# Mutating a minibinder against an SprT-like domain

The target is an SprT-like domain-containing protein, possibly just one domain of it. The site spans helices near its N-terminus and neighboring loops and strands.

Target sequence: MLRDRKRVIGTLDERIKLHQAAGDVLERMGASGIFSEEDIVSLQTAILGFLREPEPRLLGICSYSRDHRKATNAGERTWRILVKRSMIHDNDGELEATLYHEFLHAVLGHDEGHGQAFQNHEALWPLGR

The binder has 84 residues and begins without a reliable pose on the target.

Starting sequence: MRSRKIIKIRLETPEGNGRVGTVVAFIWLSKKGAVVFLFAADSDNNVILEKAVRLKKFNGKAIRRAIRDFVREARRYLRRRRRR

In silico complex, binder last:
Amino acid sequence: MLRDRKRVIGTLDERIKLHQAAGDVLERMGASGIFSEEDIVSLQTAILGFLREPEPRLLGICSYSRDHRKATNAGERTWRILVKRSMIHDNDGELEATLYHEFLHAVLGHDEGHGQAFQNHEALWPLGR
Amino acid sequence: MRSRKIIKIRLETPEGNGRVGTVVAFIWLSKKGAVVFLFAADSDNNVILEKAVRLKKFNGKAIRRAIRDFVREARRYLRRRRRR
Repeated sequence: MLRDRKRVIGTLDERIKLHQAAGDVLERMGASGIFSEEDIVSLQTAILGFLREPEPRLLGICSYSRDHRKATNAGERTWRILVKRSMIHDNDGELEATLYHEFLHAVLGHDEGHGQAFQNHEALWPLGR
Repeated sequence: MRSRKIIKIRLETPEGNGRVGTVVAFIWLSKKGAVVFLFAADSDNNVILEKAVRLKKFNGKAIRRAIRDFVREARRYLRRRRRR
């Protein structure tokens, strides 16, 4: 562990809730029939965390780098999904919707951005059940 | 679909300072392997150590070993915070 507590953002309870919310979103995505098992398995490897000093309107990001890819086996993807910490406490569904939004970027690819396919998929949230 | 499990483990420092903590493991299982996210926190609920372990195939023995090793590391870290 690095010796500066600032590098681990969020309390244990907040991180538990983050991982539980992500699991709930992925479970819905898997049950929807829209996403392949390969996509769901890949998303389960994502590194989850909180935005350290978020811009006022930024709710989340999905990123990866070629450096992360070089550190893993060929073909393995590593995403970093960071969300606004305050959403953990708002219990209004925004956390889950944001996680779904960021998962879509990973599945559809960053070249899609917020194009028509992205908008069509995002409109399906909360995926009916 | 039972693809995830949460395990909580109480940490104690038996060498006299009485400090306690918690380890939480999130275990994701798939046909292609497992991912274990590990967090350790002190009594104030602050995360003091975290780790992710990715396994290419399901291996319960490897998962248990990863958790055991992390618990041992977290316990050492919890003790050291008093003596720095």

All structures and binding outcomes here are computed predictions, not assay measurements. Each candidate is compared with the template, the best design so far, and mutations are always in the binder.

## Arginine in place of Ala41

It would seem that arginine in place of Ala41 lowers predicted affinity. Neither version of this third-strand position has a dependable pose, so contacts cannot say why. The template stays.

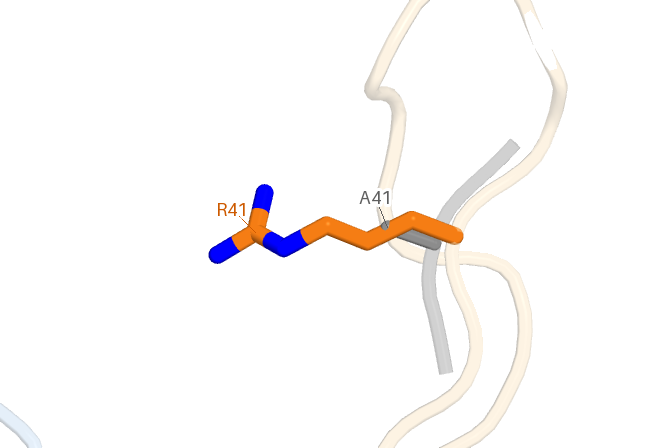
Arginine in place of Ala41, with the old binder laid onto the new pose: old side chain gray, new orange, and no target residues (blue elsewhere) near enough to draw. Here and below, any dashes link polar atoms that lie close in one sampled model; a bond that most other predictions lack is treated as absent in the text.

## Isoleucine in place of Phe26

Isoleucine in place of Phe26 is a probable wash for predicted binding. The second strand trades a ring for a branched hydrophobe, but the binder remains unplaced, and we keep phenylalanine.

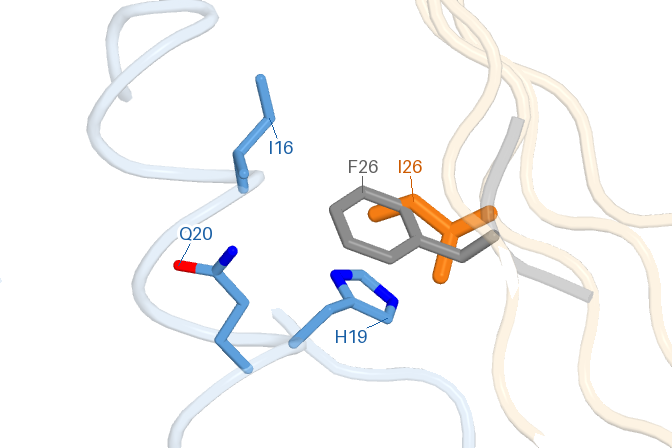
Isoleucine in place of Phe26, with target Ile16, His19 and Gln20.

## Lysine in place of Ala52, glutamate in place of Arg80

With lysine in place of Ala52 and glutamate in place of Arg80, the binder plausibly binds better in the model. A credible pose appears. Lys52, on the fourth strand, lies against target Thr45 and hydrogen-bonds to its backbone, which alanine's methyl cannot do. Glu80, in the helix, makes no lasting contact, though its charge could matter indirectly. The pair becomes the template.

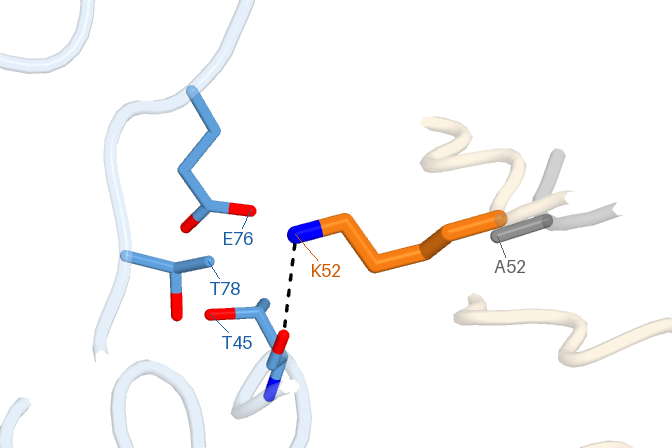
Lysine in place of Ala52, with target Thr45, Glu76 and Thr78.

## Arginine in place of Lys32

Arginine in place of Lys32 leaves predicted binding about where it was. Both long, basic side chains reach from a loop to target Val41. Elsewhere, binder Glu50 gains target Val8 while binder Val47 loses target Arg15. The template is unchanged.

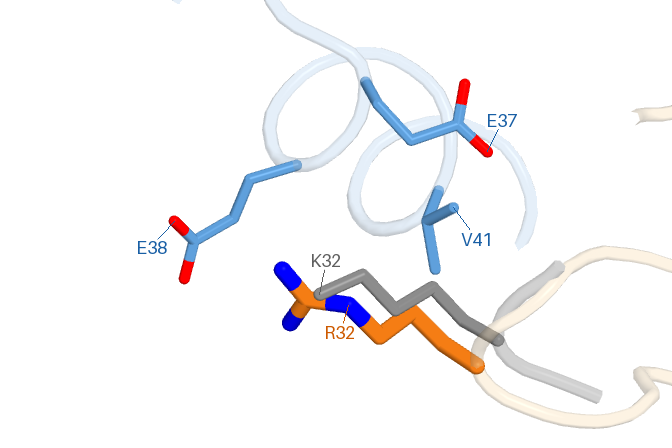
Arginine in place of Lys32, with target Glu37, Glu38 and Val41.

## Tyrosine in place of Thr22, methionine in place of Lys52

Consider tyrosine in place of Thr22 and methionine in place of Lys52: predicted affinity falls sharply. The pose becomes uncertain. Thr22, on the second strand, had rested on target Leu12, where a ring may be too bulky, and methionine cannot supply lysine's hydrogen bond to target Thr45. Either could be responsible, and both are dropped.

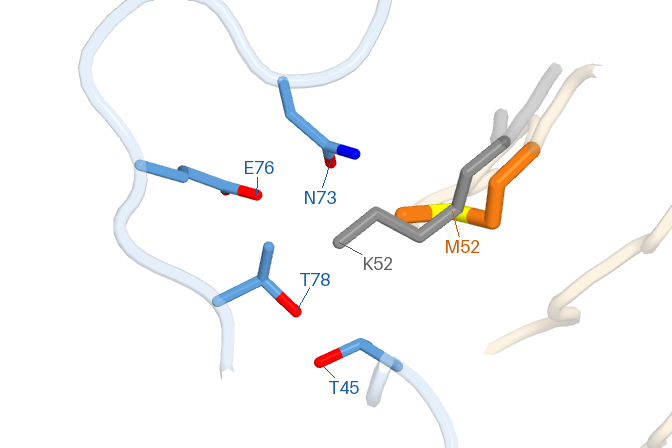
Methionine in place of Lys52, with target Thr45, Asn73, Glu76 and Thr78.

## Threonine in place of Arg4, leucine in place of Val24, threonine in place of Val35

For threonine in place of Arg4, leucine in place of Val24 and threonine in place of Val35, the predicted outlook is negative. No clear pose survives. In the template, which we retain, loop residue Arg4 forms salt bridges with target Asp24 and Glu27 and a hydrogen bond to the Gln20 backbone. Val24 covers target Leu12 and Ile16, and Val35 meets target Thr45. Altered size or polarity at these strand valines could matter as much as the lost charge.

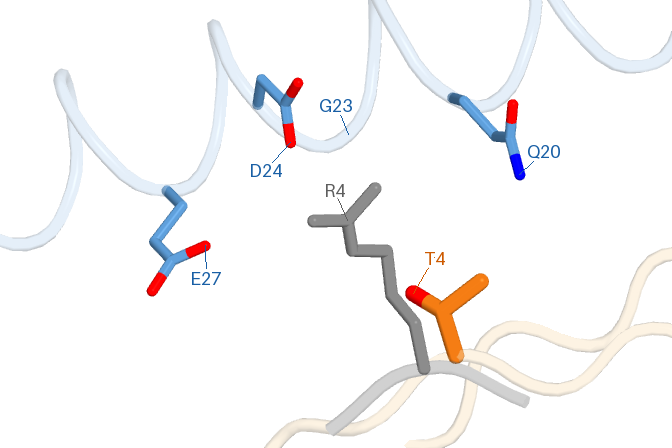
Threonine in place of Arg4, with target Gln20, Gly23, Asp24 and Glu27.

## Glutamine in place of Glu73

Glutamine in place of Glu73 seems to leave modelled affinity unchanged. Neither acid nor amide engages the target consistently from this helix position, and the mutation is not kept.

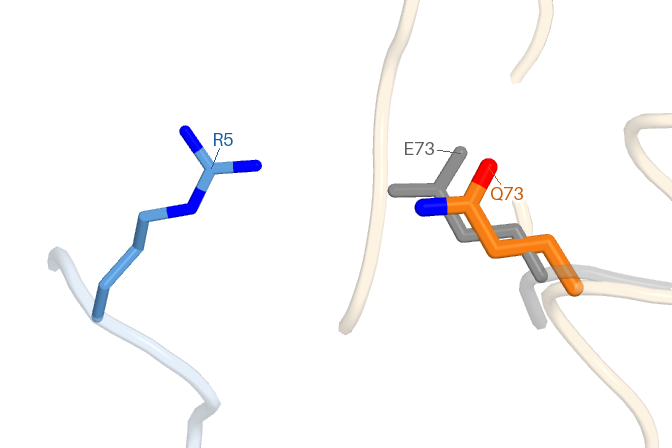
Glutamine in place of Glu73, with target Arg5.

## Serine in place of Val24, isoleucine in place of Val47

Serine in place of Val24 with isoleucine in place of Val47 brings a large predicted impairment. The binder loses its defined placement. Serine is a poor partner for target Leu12 and Ile16, while isoleucine may crowd the loop where Val47 fits among target Val8, Leu12 and Arg15. The effects cannot be separated; both valines stay.

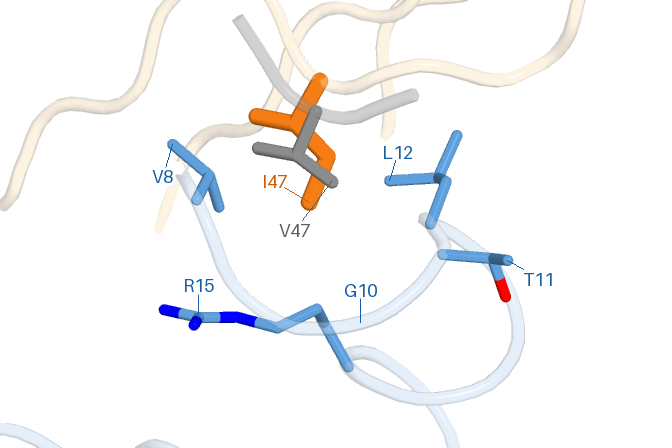
Isoleucine in place of Val47, with target Val8, Gly10, Thr11, Leu12 and Arg15.

## Glutamine in place of Phe26, aspartate in place of Tyr77

With glutamine in place of Phe26 and aspartate in place of Tyr77, the binder is expected to bind far worse. The pose is again unresolved. Phe26 had covered target Ile16 and His19, which a polar amide probably does poorly. Tyr77 only grazed target Arg5, but aspartate might destabilize the binder's helix. We discard both.

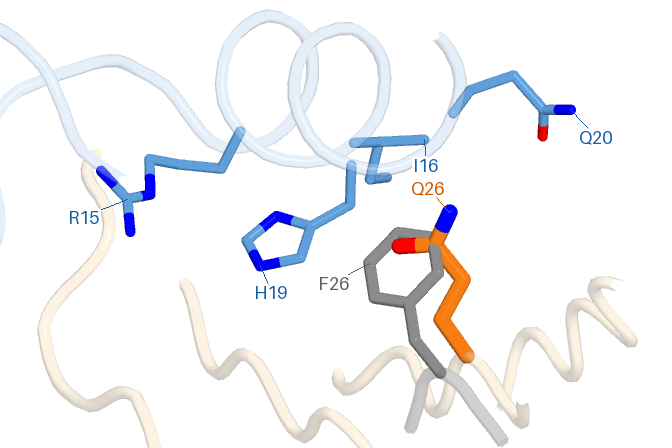
Glutamine in place of Phe26, with target Arg15, Ile16, His19 and Gln20.

## Tyrosine in place of Arg4 and of Ser30

Tyrosine in place of both Arg4 and Ser30 shifts predicted binding unfavorably. The model cannot settle on a pose. Arg4's salt bridges are forfeited, and loop residue Ser30, which skimmed target Glu37, Val41 and Gln44, may have no room for a ring. The template stands.

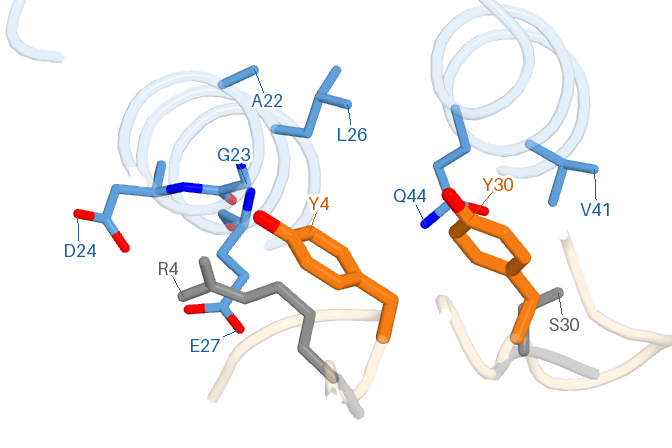
Tyrosine in place of Arg4 and Ser30, laid onto the earlier pose, with target residues including Asp24, Glu27, Val41 and Gln44.

## Tyrosine in place of Phe39

Consider tyrosine in place of Phe39: predicted affinity rises. The third-strand ring already lay against target His19. Tyrosine preserves that contact, adds a hydrogen bond to the histidine and reaches target Arg15, although binder Arg4 packs against target Glu27 no longer. The single added hydroxyl probably suits these polar neighbors. This is the new template.

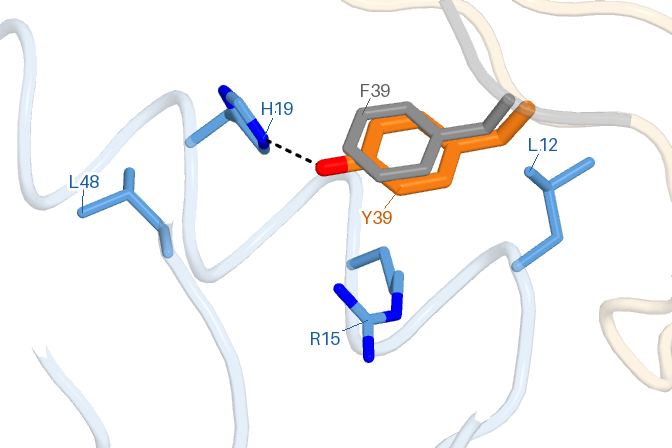
Tyrosine in place of Phe39, with target Leu12, Arg15, His19 and Leu48.

## Proline in place of Val47, asparagine in place of Arg84

For proline in place of Val47 and asparagine in place of Arg84, the predicted outlook is strongly negative. Valine touched target Val8, Thr11, Leu12 and Arg15; proline keeps only Val8. Binder Asn45 also loses its backbone hydrogen bond with target Leu12. Since position 84 has no stable contact either way, a distorted loop is the likelier cause. Neither mutation is kept.

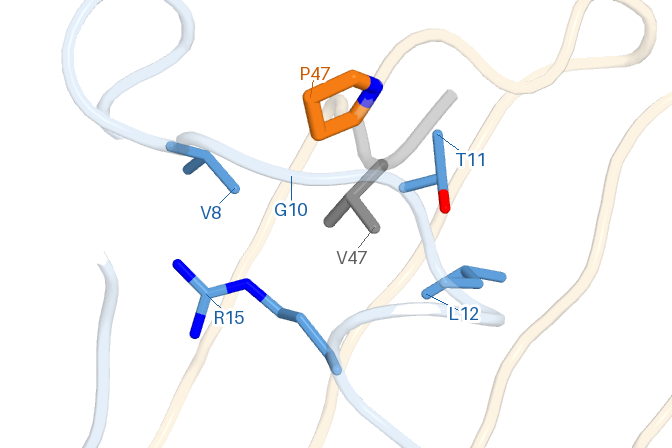
Proline in place of Val47, with target Val8, Gly10, Thr11, Leu12 and Arg15.

## Leucine in place of Ala41, tryptophan in place of Arg84

It would seem that leucine in place of Ala41 and tryptophan in place of Arg84 leave predicted affinity far lower. The pose dissolves. Ala41 sits against target Leu12, whereas Arg84 has no regular partner. With the earlier arginine result, this suggests little room at position 41, though tryptophan may contribute. The template holds.

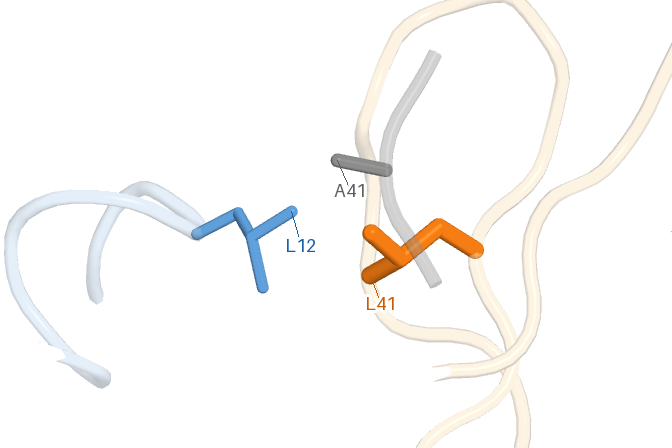
Leucine in place of Ala41, with target Leu12.

## Asparagine in place of Arg2, methionine in place of Arg4, valine in place of Glu50

Asparagine in place of Arg2, methionine in place of Arg4 and valine in place of Glu50 give a predicted improvement. All three surrender salt bridges: Arg2 with target Glu37, Arg4 with target Asp24 and Glu27, and Glu50 with target Arg15. Asn2 merely brushes the target, but Met4 settles on target His19, and fourth-strand Val50 adds target Leu2 to its Val8 contact. Binder Ser3 gains a hydrogen bond to target Glu27.

Nonpolar packing may outweigh exposed ion pairs here, though no single mutation can be credited. Evidently Arg4 is replaceable, so its loss need not explain the earlier setbacks. All three enter the template.

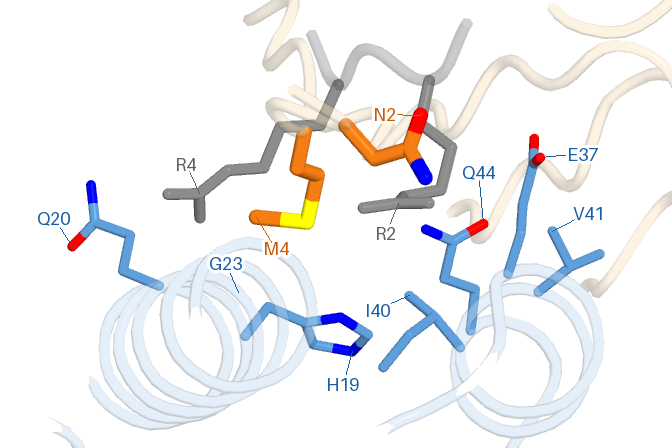
Methionine in place of Arg4 and asparagine in place of Arg2, with target residues including His19, Gln20, Glu37 and Gln44.

## Glutamate in place of Gly18, isoleucine in place of Val36

With glutamate in place of Gly18 and isoleucine in place of Val36, the binder is expected to bind about the same. Neither the loop nor the strand position holds a target contact, before or after. Binder Ser3 loses its hydrogen bond to target Glu27, at little apparent cost. We keep the template.

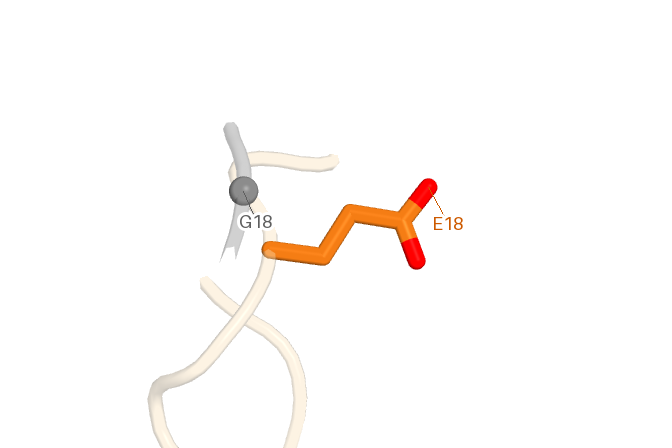
Glutamate in place of Gly18, with no target residue near enough to draw.

## Aspartate in place of Thr22, glutamate in place of Lys52, tyrosine in place of Arg54

Aspartate in place of Thr22, glutamate in place of Lys52 and tyrosine in place of Arg54 leave modelled binding roughly where it was. Asp22 nearly lets go of target Leu12, and Glu52 moves from target Thr45 to Ile47. Tyr54, also on the fourth strand, gives up arginine's salt bridge with target Glu76 but takes over the hydrogen bond to the Thr45 backbone and contacts target Lys70 and Thr72. Binder Asn45 gains contacts with target Thr11 and Leu12, while Ser3 loses its hydrogen bond. Gains and losses appear to balance, and the template stays.

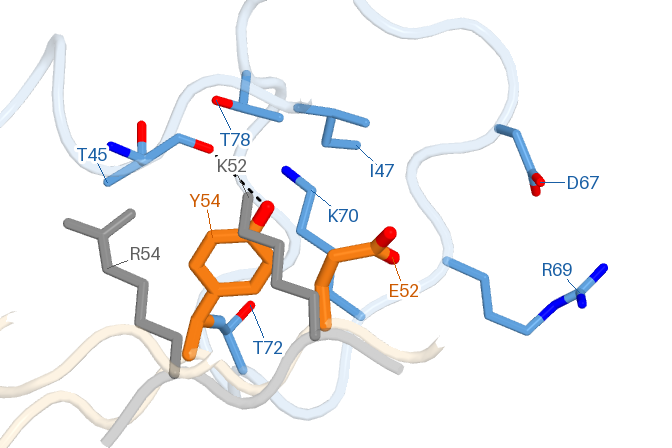
Tyrosine in place of Arg54 and glutamate in place of Lys52, with target residues including Thr45, Ile47, Lys70 and Thr72.

## The best design and what the target wants

The best design carries Asn2, Met4, Tyr39, Val50, Lys52 and Glu80. It is predicted to bind far better than the start, with a confidently modelled interface.

Final sequence: MNSMKIIKIRLETPEGNGRVGTVVAFIWLSKKGAVVFLYAADSDNNVILVKKVRLKKFNGKAIRRAIRDFVREARRYLRERRRR

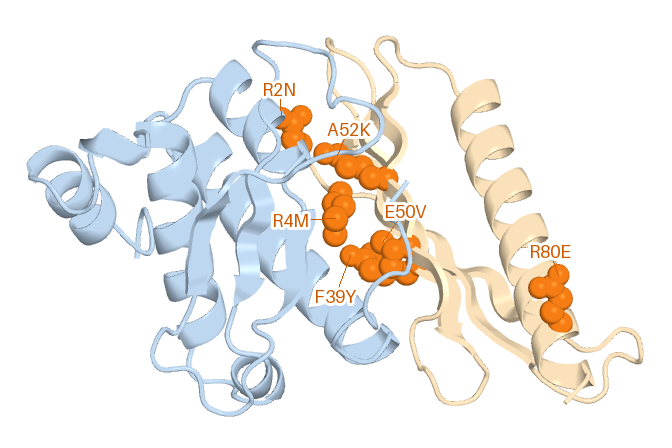
The final complex, with the target pale blue, the binder pale orange and side chains that differ from the start as orange spheres.

The predictions favor a largely hydrophobic sheet laid over the target's helices. Around target Val8, Leu12 and Ile16, they favor compact side chains: binder Thr22, Val24, Ala41, Val47 and Val50. Target His19 is met by binder Met4, Phe26, Phe37 and Tyr39, and tyrosine's hydroxyl is the one gain traced to a single mutation. Binder Trp28 extends the packing to target Gly23, Leu26 and Gln44.

A hydrogen-bond donor to the backbone of target Thr45 also seems useful, whether binder Lys52 or, in another context, Tyr54. Salt bridges at the edge look negotiable.

The predictions argue against bulk at binder position 41, proline at 47 and polar replacements at 24 or 26, although most of that evidence comes from combined mutations.